# Substitutions in a nanobody modelled against a Bacillota cobalt transporter

Target, a cobalt transporter from Bacillota (possibly a single domain): MHDDHTHIHEHEHTHDHCSCGEKQAQSSDENLALLNYMLEHNRHHGEDLHELYHSLESAGKAGEAKLVAEAIHYYDHGNEKLAEALKLLGGK

Starting binder, a nanobody (VHH): QVQLVESGGGLVQAGGSLRLSCGASGTTFSSYVAGWYRQASGKQRELVASIDIYGSTIYADSVKGRFTISRDNAKNTVYLQMNSLKPEDTAVYYCKAWRYRSRGLDEYWGQGTQVTVSS

Backbone model:
């Protein structure tokens, strides 16, 4: 019983569904969701990088470990910037 | 409550040296990335140096070879050794600590210490 999808368009006065407002809210929500996703993904990636650092150190690969530590350091700066952007968008 | 307190600023002649200290209370510095930022009058605050939990360091190009960041986790303190100072290094210097963990960005700023380099 889904005949109402052919006639639901007669609900012409639901201005709460203004496409301008919904598009702006959806676009803002989409950017907020993307930043949250990227930061959460970066957090998990960072855990793997920390594990790699320790594995390389344990294997006596000091030069390689140093480069991984440097990469982690740049990730930390990148994540700080993304978190600041998230905060400005009204996120946590 | 976490607080970062800078010290060691002051007036110095060009070519001189200063050592800034940043002590933390209310948390342990060892799990944070620590950094020094500076803000000259009329300019945006800029990264000077940072040091991560493994001792990796990053420096602004303008200070490479003259400034050294270090940390002493036993004293819960981060240092900035500033050598061969130039008038262009005149600014308020701020300590920052941050980490990104499951709870999101955890960050703190100090109140700042003035460094003035006279020609």

The site lay on the target's helices. The binder's CDR2 loop covered target His50, Tyr53, His54 and a stretch from Ala69 to His77, while CDR3 reached target Leu39, Arg43 and a stretch from Asp76 to Glu84. Residues are numbered sequentially along each chain, not by an antibody scheme, and all substitutions were in the binder.

No experiment supports the structures or binding outcomes described here; all were computed.

## Design 1

With Asp52Asn and Thr57Leu introduced, the predicted affinity for the target rose. In CDR2, Asp52 had packed on target His73 but sat near the like charge of target Asp76. Neutral Asn kept the packing and added a hydrogen bond to the backbone of target Ala69, while binder Tyr54 gained contact with target Ile72. Position 57 only grazed target His73 either way. Charge relief was a plausible cause, though neither change was tested alone. This design became the current lead.

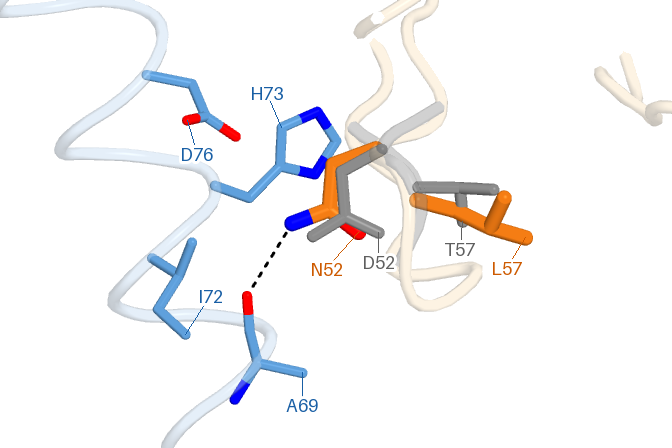
Asp52Asn and Thr57Leu near target Ala69, His73 and Asp76, with old side chains in gray, new ones in orange and target residues in blue. These views use one predicted model apiece and draw its polar contacts as dashes; the text goes by what most predictions agree on, which may be fewer bonds.

## Design 2

Against the current lead, Tyr54Asn, Ile58Val and Ser102Ile lost heavily on predicted binding. No reliable complex emerged. Tyr54 had hydrogen-bonded to target His50 and His54 and packed against both, along with Tyr53, Ala69 and Ile72. Asn probably could not cover that surface. Val also shortened the side chain lying on target His73 and Tyr74, and Ile replaced a serine touching target Arg43, so the cause was not isolated. The lead was kept.

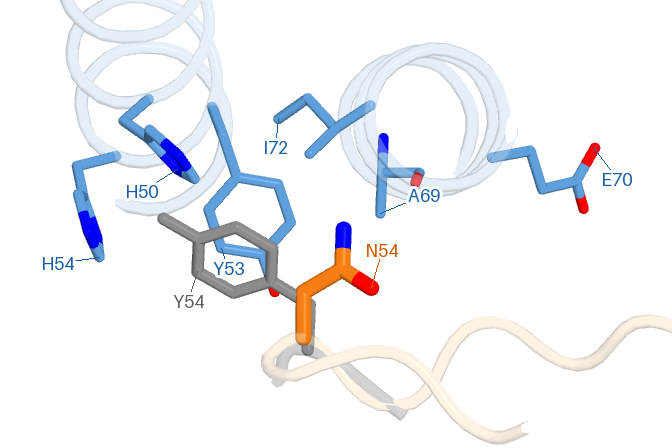
Tyr54Asn laid onto the earlier pose, near target His50, Tyr53, His54 and Ile72.

## Design 3

For Leu57Thr, Ile58Leu and Arg101Asp, predicted binding moved upward. Restored Thr57 remained peripheral, and Leu58 packed on target His73 and Tyr74 as Ile had. Position 101, in CDR3, only brushed target Arg43, though an acid may suit that positive neighbor better than another arginine. Binder Asn52 also gained a hydrogen bond to target Asp76. No single substitution could be credited, and all three passed into the new lead.

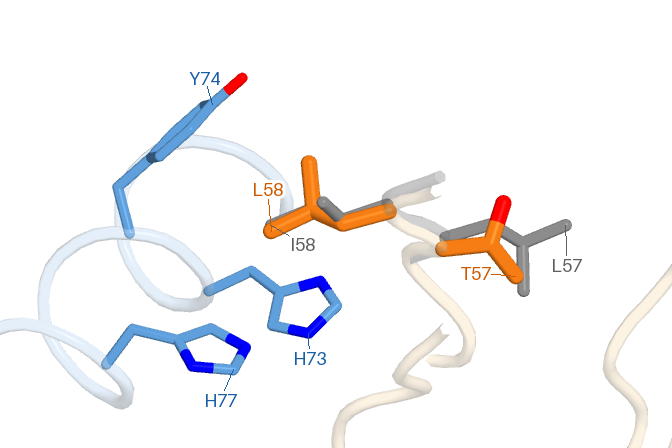
Ile58Leu and Leu57Thr beside target His73, Tyr74 and His77.

## Design 4

After Leu58Thr, Tyr100Thr and Gly104Asp, the complex was expected to form far less readily. The variant could not be placed with confidence. Leu58 had rested on target His73 and Tyr74, and CDR3's Tyr100 on target Leu39, Asn79 and Ala83. Short, polar threonines plausibly left both patches poorly covered, though Asp104 also added charge where Gly had made no steady contact. None was retained.

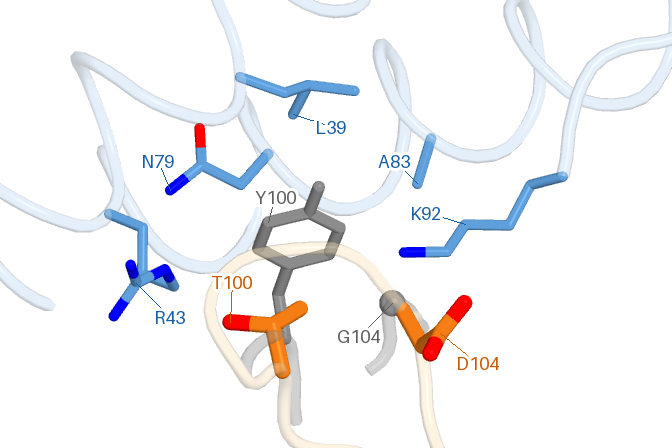
Tyr100Thr and Gly104Asp laid onto the earlier pose, with target Leu39, Asn79, Ala83 and Lys92.

## Design 5

The Ser56Phe and Ser102Asn variant was predicted to bind much worse. In CDR2, Ser56 had packed on target Ala69, Glu70 and His73, holding His73 through both side-chain and backbone hydrogen bonds. Phe still touched Glu70 and His73 but made neither bond, and binder Asn52 lost its bond to target Asp76. Asn102 loosened the contact with target Arg43. The lead stood.

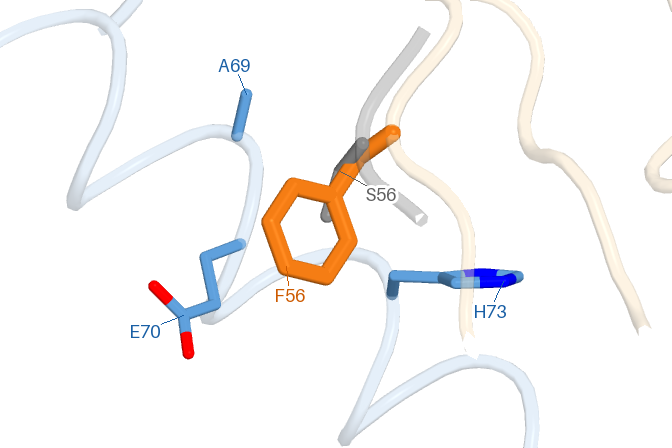
Ser56Phe next to target Ala69, Glu70 and His73.

## Design 6

With Ser56Tyr alone, predicted affinity fell sharply. Tyr kept the packing on target Ala69, Glu70 and His73, yet both hydrogen bonds to His73 disappeared, as did the bond from binder Asn52 to target Asp76. A hydroxyl at the far end of a ring apparently could not stand in for one close to the backbone. Ser56 stayed.

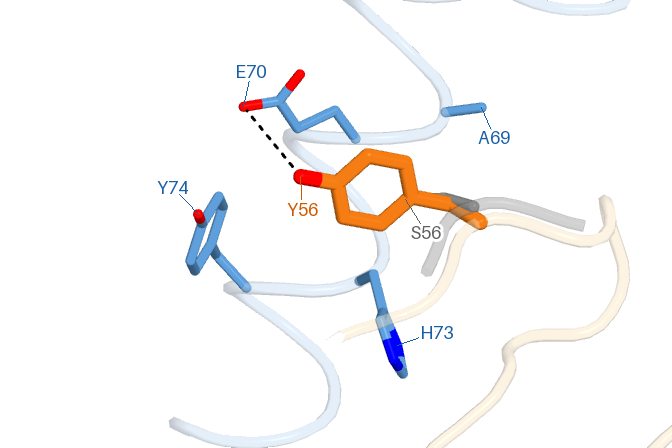
Ser56Tyr among target Ala69, Glu70, His73 and Tyr74.

## Design 7

Compared with the current lead, Ser50Gly was a likely loser on binding, by a wide margin. No dependable pose was found. The CDR2 serine had hydrogen-bonded to target His73 and His77, which lie one helical turn apart. Glycine has no side chain, and losing that bridge probably explained the result, although added backbone flexibility may have contributed. Ser50 was kept.

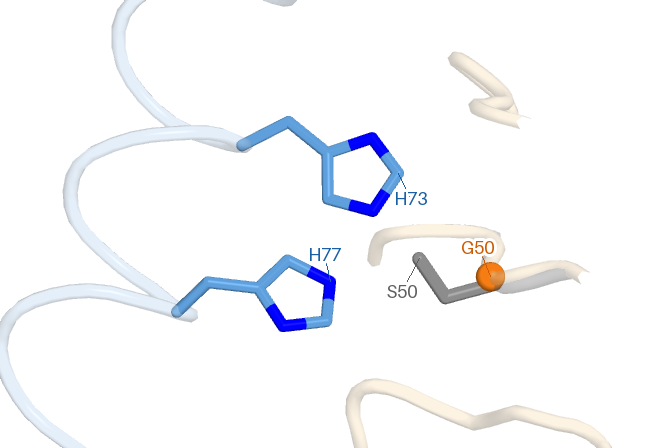
Ser50Gly laid onto the earlier pose, facing target His73 and His77.

## Design 8

For Ile53Leu, Arg103Leu and Gly104Ser, the predicted direction of binding was steeply downward. Ile53 had merely grazed target His50 and Leu lost that touch, while positions 103 and 104 had no steady contact before or after. These local contacts did not explain the drop. Elsewhere, binder Asn52 and Tyr54 lost hydrogen bonds to target Asp76 and His54, respectively, perhaps through altered loop shape. The lead was unchanged.

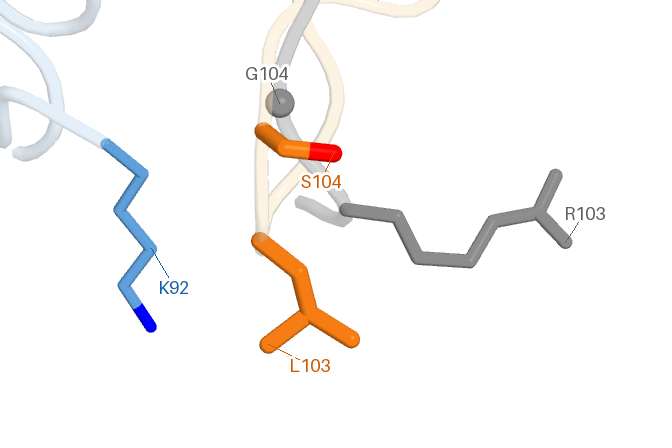
Arg103Leu and Gly104Ser, shown with target Lys92.

## Design 9

Given Ser50Asn and Thr57Asp, the binder was predicted to form its complex much less readily. Asn50 bonded to target His73 but not His77, and binder Leu47 also lost its packing on His77. The longer amide seemed unable to bridge the histidines as serine had. Asp57 remained at the edge of target His73, though an effect of its charge could not be excluded. Both were dropped.

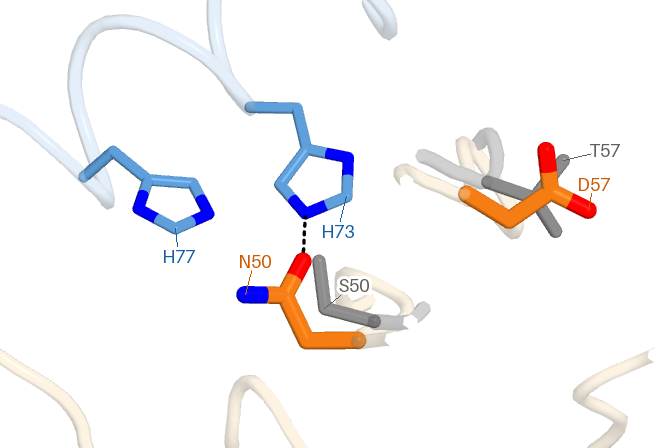
Ser50Asn and Thr57Asp beside target His73 and His77.

## Design 10

The Ser102Met and Leu105Ala variant bound about equally well in the prediction. CDR3's contacts rearranged: Met102 packed on target His44 and Glu47 in place of Arg43, and Ala105 met target Arg43 in place of Glu80 and Ala83. Binder Lys96 lost its salt bridge to target Glu84. Gains and losses may have cancelled, and the lead stayed in place.

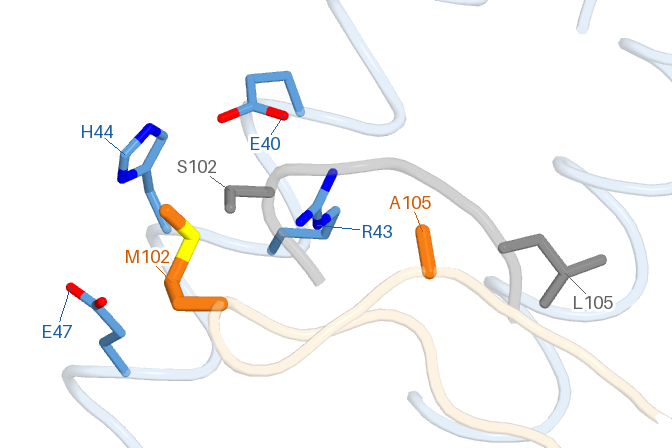
Ser102Met and Leu105Ala near target Arg43, His44 and Glu47, with the old binder laid onto the new pose.

## Design 11

With Val33Asn, Ser56Gly and Leu58Phe introduced, modelled affinity dropped steeply. No trustworthy pose remained. CDR1's Val33 had packed on target Asp76, and the other two positions on target His73. Gly removed a hydrogen-bonding hydroxyl and Phe added bulk nearby, but their effects could not be separated from that of Asn33. None was carried forward.

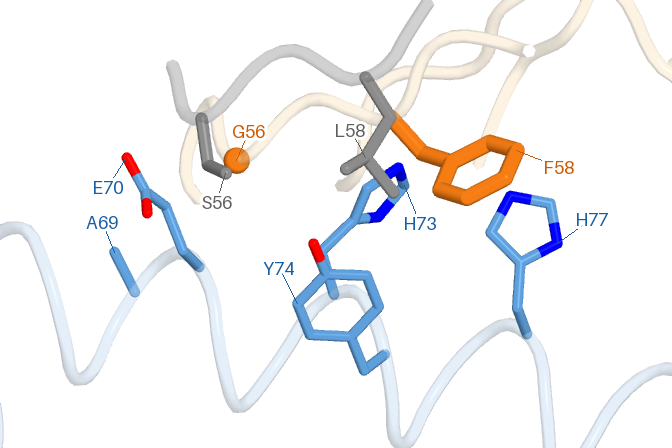
Leu58Phe and Ser56Gly with target Glu70, His73, Tyr74 and His77.

## Design 12

Against the current lead, Tyr100Leu likely won on binding. Leu kept Tyr's contacts with target Leu39 and Asn79, gave up Ala83, and added Asn42 and Arg43. A branched aliphatic side chain may have fitted between these helices better than a flat ring.

Elsewhere, binder Tyr54 lost its bond to target His54 and Lys96 its salt bridge to target Glu84, while binder Glu107 no longer sat near the like charge of target Glu80. Binder Tyr37 gained a bond to target Glu80, but weaker designs had shown that too. This design became the lead.

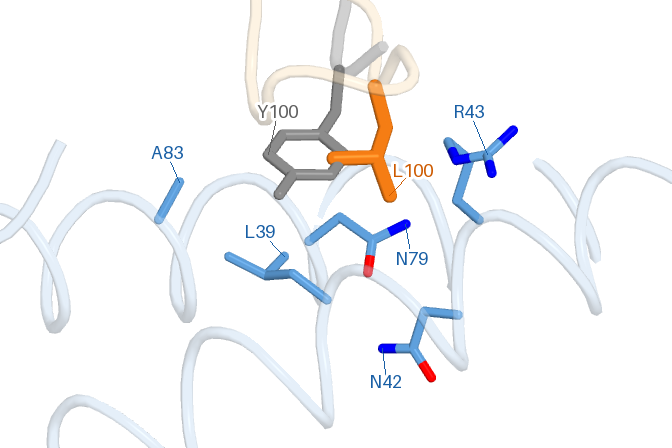
Tyr100Leu among target Leu39, Asn42, Arg43, Asn79 and Ala83.

## Design 13

For Ser50Phe and Tyr54Lys, computed binding went sharply downward. The complex could not be modelled confidently. Phe put a bulky ring where serine had bridged target His73 and His77. Lys put a flexible, charged chain where tyrosine had covered target His50, Tyr53, Ala69 and Ile72. Either might have been enough, and both were discarded.

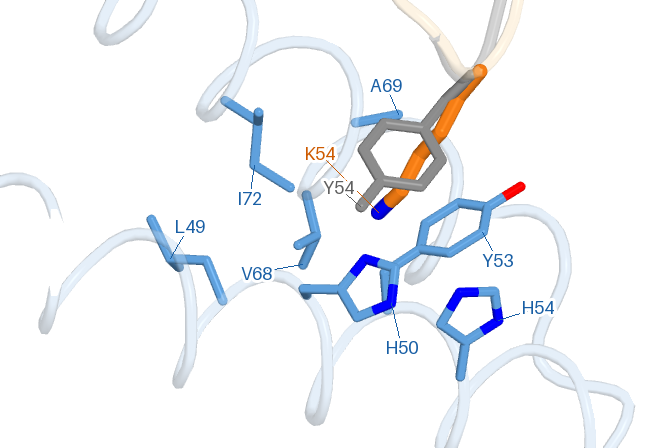
Tyr54Lys laid onto the earlier pose, near target His50, Tyr53, Ala69 and Ile72.

## Design 14

After Ser56Leu and Trp98Leu, the complex was predicted to form far less readily. Leu56 touched target Ala69 and Glu70 but lost all contact with His73. In CDR3, Leu98 still packed on target Asp76 and Glu80, but lacked tryptophan's contact with His77 and its hydrogen bond to the Asp76 backbone. Both changes replaced a hydrogen-bonding side chain with plain hydrocarbon, and their shares of the loss were unresolved. The lead was retained.

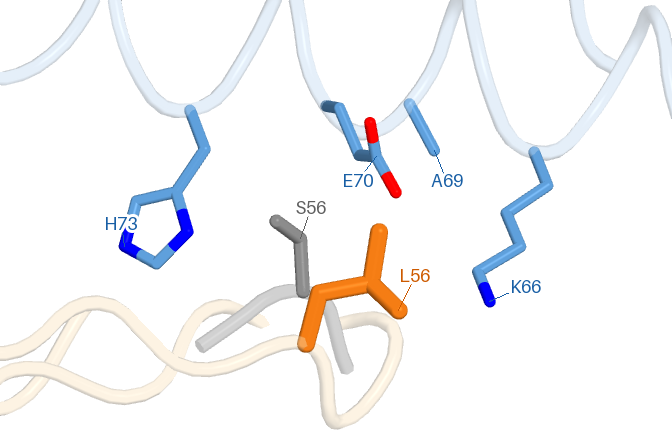
Ser56Leu beside target Ala69, Glu70 and His73.

## Design 15

The Tyr54Ser variant probably bound much worse. This one change left no credible pose. Serine kept a hydroxyl but lacked the ring that had carried it to target His50 and packed on Tyr53, Ala69 and Ile72. The inference was that this position needed tyrosine's reach and broad surface. Tyr54 stayed.

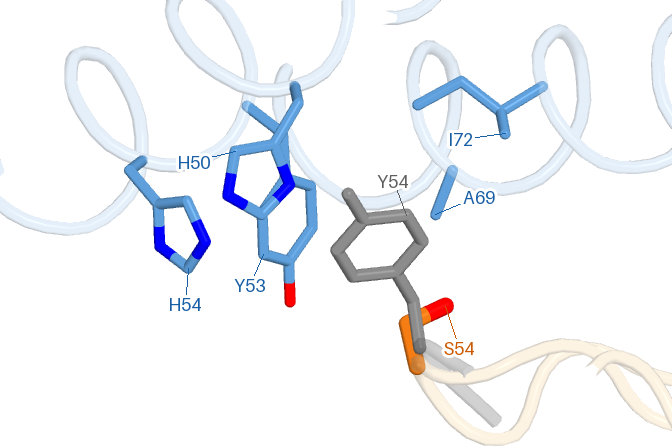
Tyr54Ser laid onto the earlier pose, with target His50, Tyr53, Ala69 and Ile72.

## Design 16

With Tyr54Arg and Leu58Ile introduced, expected affinity fell a long way. The placement on the target was again uncertain. Ile58 had packed on target His73 and Tyr74 in earlier leads, making Arg54 the likelier cause. Arginine has length, but its charged tip probably suited the partly nonpolar patch at target Tyr53, Ala69 and Ile72 poorly. Neither was kept.

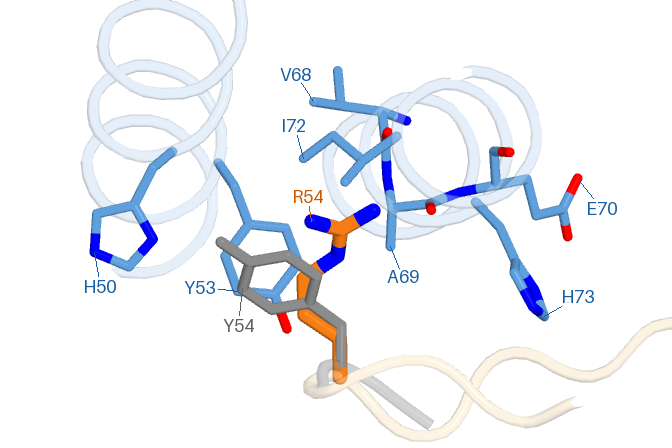
Tyr54Arg laid onto the earlier pose, near target His50, Tyr53, Ala69 and Ile72.

## Design 17

Set against the current lead, Ser50Ala, Leu58Phe and Ser102Leu lost badly on predicted binding. No convincing complex was obtained. Ala50 was small but had no hydroxyl for target His73 and His77, consistent with the other replacements there. Phe58 may also have crowded target His73 and Tyr74, while Ser102 had only skimmed target Glu40 and Arg43. The lead did not change.

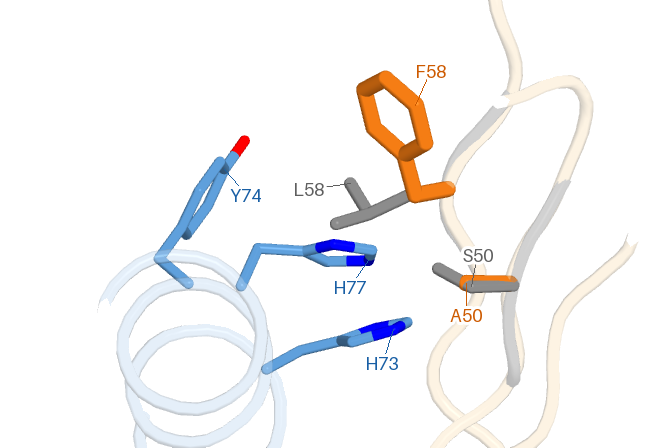
Leu58Phe and Ser50Ala laid onto the earlier pose, beside target His73, Tyr74 and His77.

## Design 18

For Ser102Gly and Gly104Glu, predicted binding moved downward. Position 102 remained marginal near target Arg43, and Glu104 made a new packing contact with target Lys92. Some contacts returned, including the salt bridge from binder Lys96 to target Glu84. However, binder Trp98 lost its bond to the target Asp76 backbone, Tyr37 its bond to target Glu80, and Leu100 its packing on target Arg43. Moving a glycine within CDR3 may have reshaped the loop. The pair was set aside.

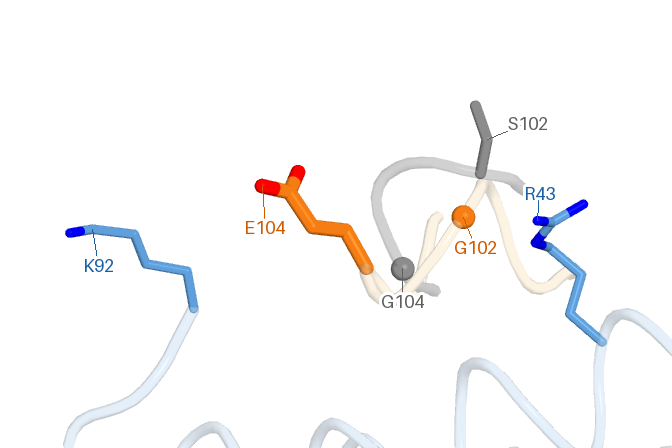
Ser102Gly and Gly104Glu with target Arg43 and Lys92.

## Design 19

Given Leu58Tyr and Leu105Val, the binder was expected to form its complex much less readily. Val105 kept the contact with target Ala83, but Tyr58 only brushed target His73 and His77, whereas Leu had packed on His73 and Tyr74. The pose shifted, costing binder Leu47 its contact with target His77, Ser56 its contact with target Glu70, and Trp98 its bond to the target Asp76 backbone. The larger ring at 58 was the likelier cause, though it was not isolated. The lead was kept.

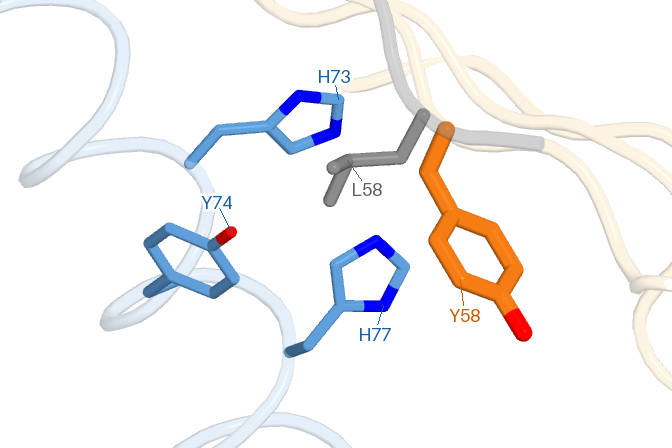
Leu58Tyr next to target His73, Tyr74 and His77.

## The best design

Design 12 was the best overall, carrying Asp52Asn, Ile58Leu, Tyr100Leu and Arg101Asp. It was predicted to bind far better than the starting nanobody, with moderate confidence in the modelled interface.

Final binder: QVQLVESGGGLVQAGGSLRLSCGASGTTFSSYVAGWYRQASGKQRELVASINIYGSTLYADSVKGRFTISRDNAKNTVYLQMNSLKPEDTAVYYCKAWRLDSRGLDEYWGQGTQVTVSS

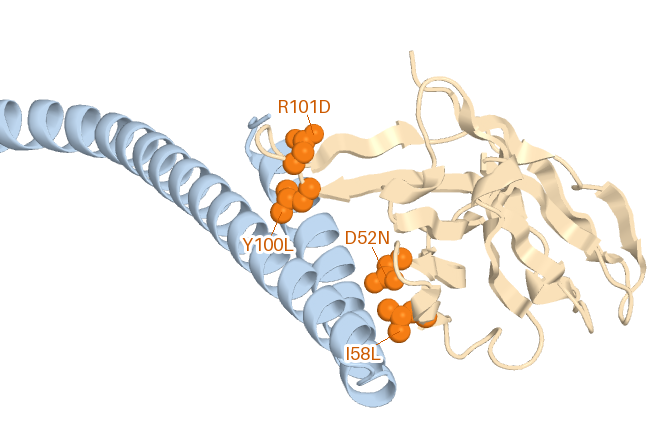
The whole final complex, with the target in pale blue, the binder in pale orange and side chains that differ from the start as orange spheres.

## What this target wants from a binder

The predictions favored a close-fitting CDR2 built around target His73. That meant small hydroxyl side chains at binder positions 50 and 56, with Ser50 bridging target His73 and His77 and Ser56 bonding to His73. Position 54 favored tyrosine, spread across target His50, Tyr53, Ala69 and Ile72. With less certainty, since these changes came in groups, position 52 favored a neutral amide near target Asp76, and position 58 a medium aliphatic side chain on target His73 and Tyr74.

In CDR3, the predictions favored leucine over tyrosine at 100, against target Leu39, Asn42, Arg43 and Asn79. The best model also kept Trp98 along target Asp76, His77 and Glu80, with salt bridges from binder Lys96 to target Glu80 and from binder Glu107 to target Lys87, though none of these was tested alone.

The predictions argued against bulk or loss of the hydroxyl at 50 and 56, small or charged replacements at 54, and probably aromatic rings at 58. Even loop positions with little target contact called for caution, since changing them could disturb hydrogen bonds elsewhere.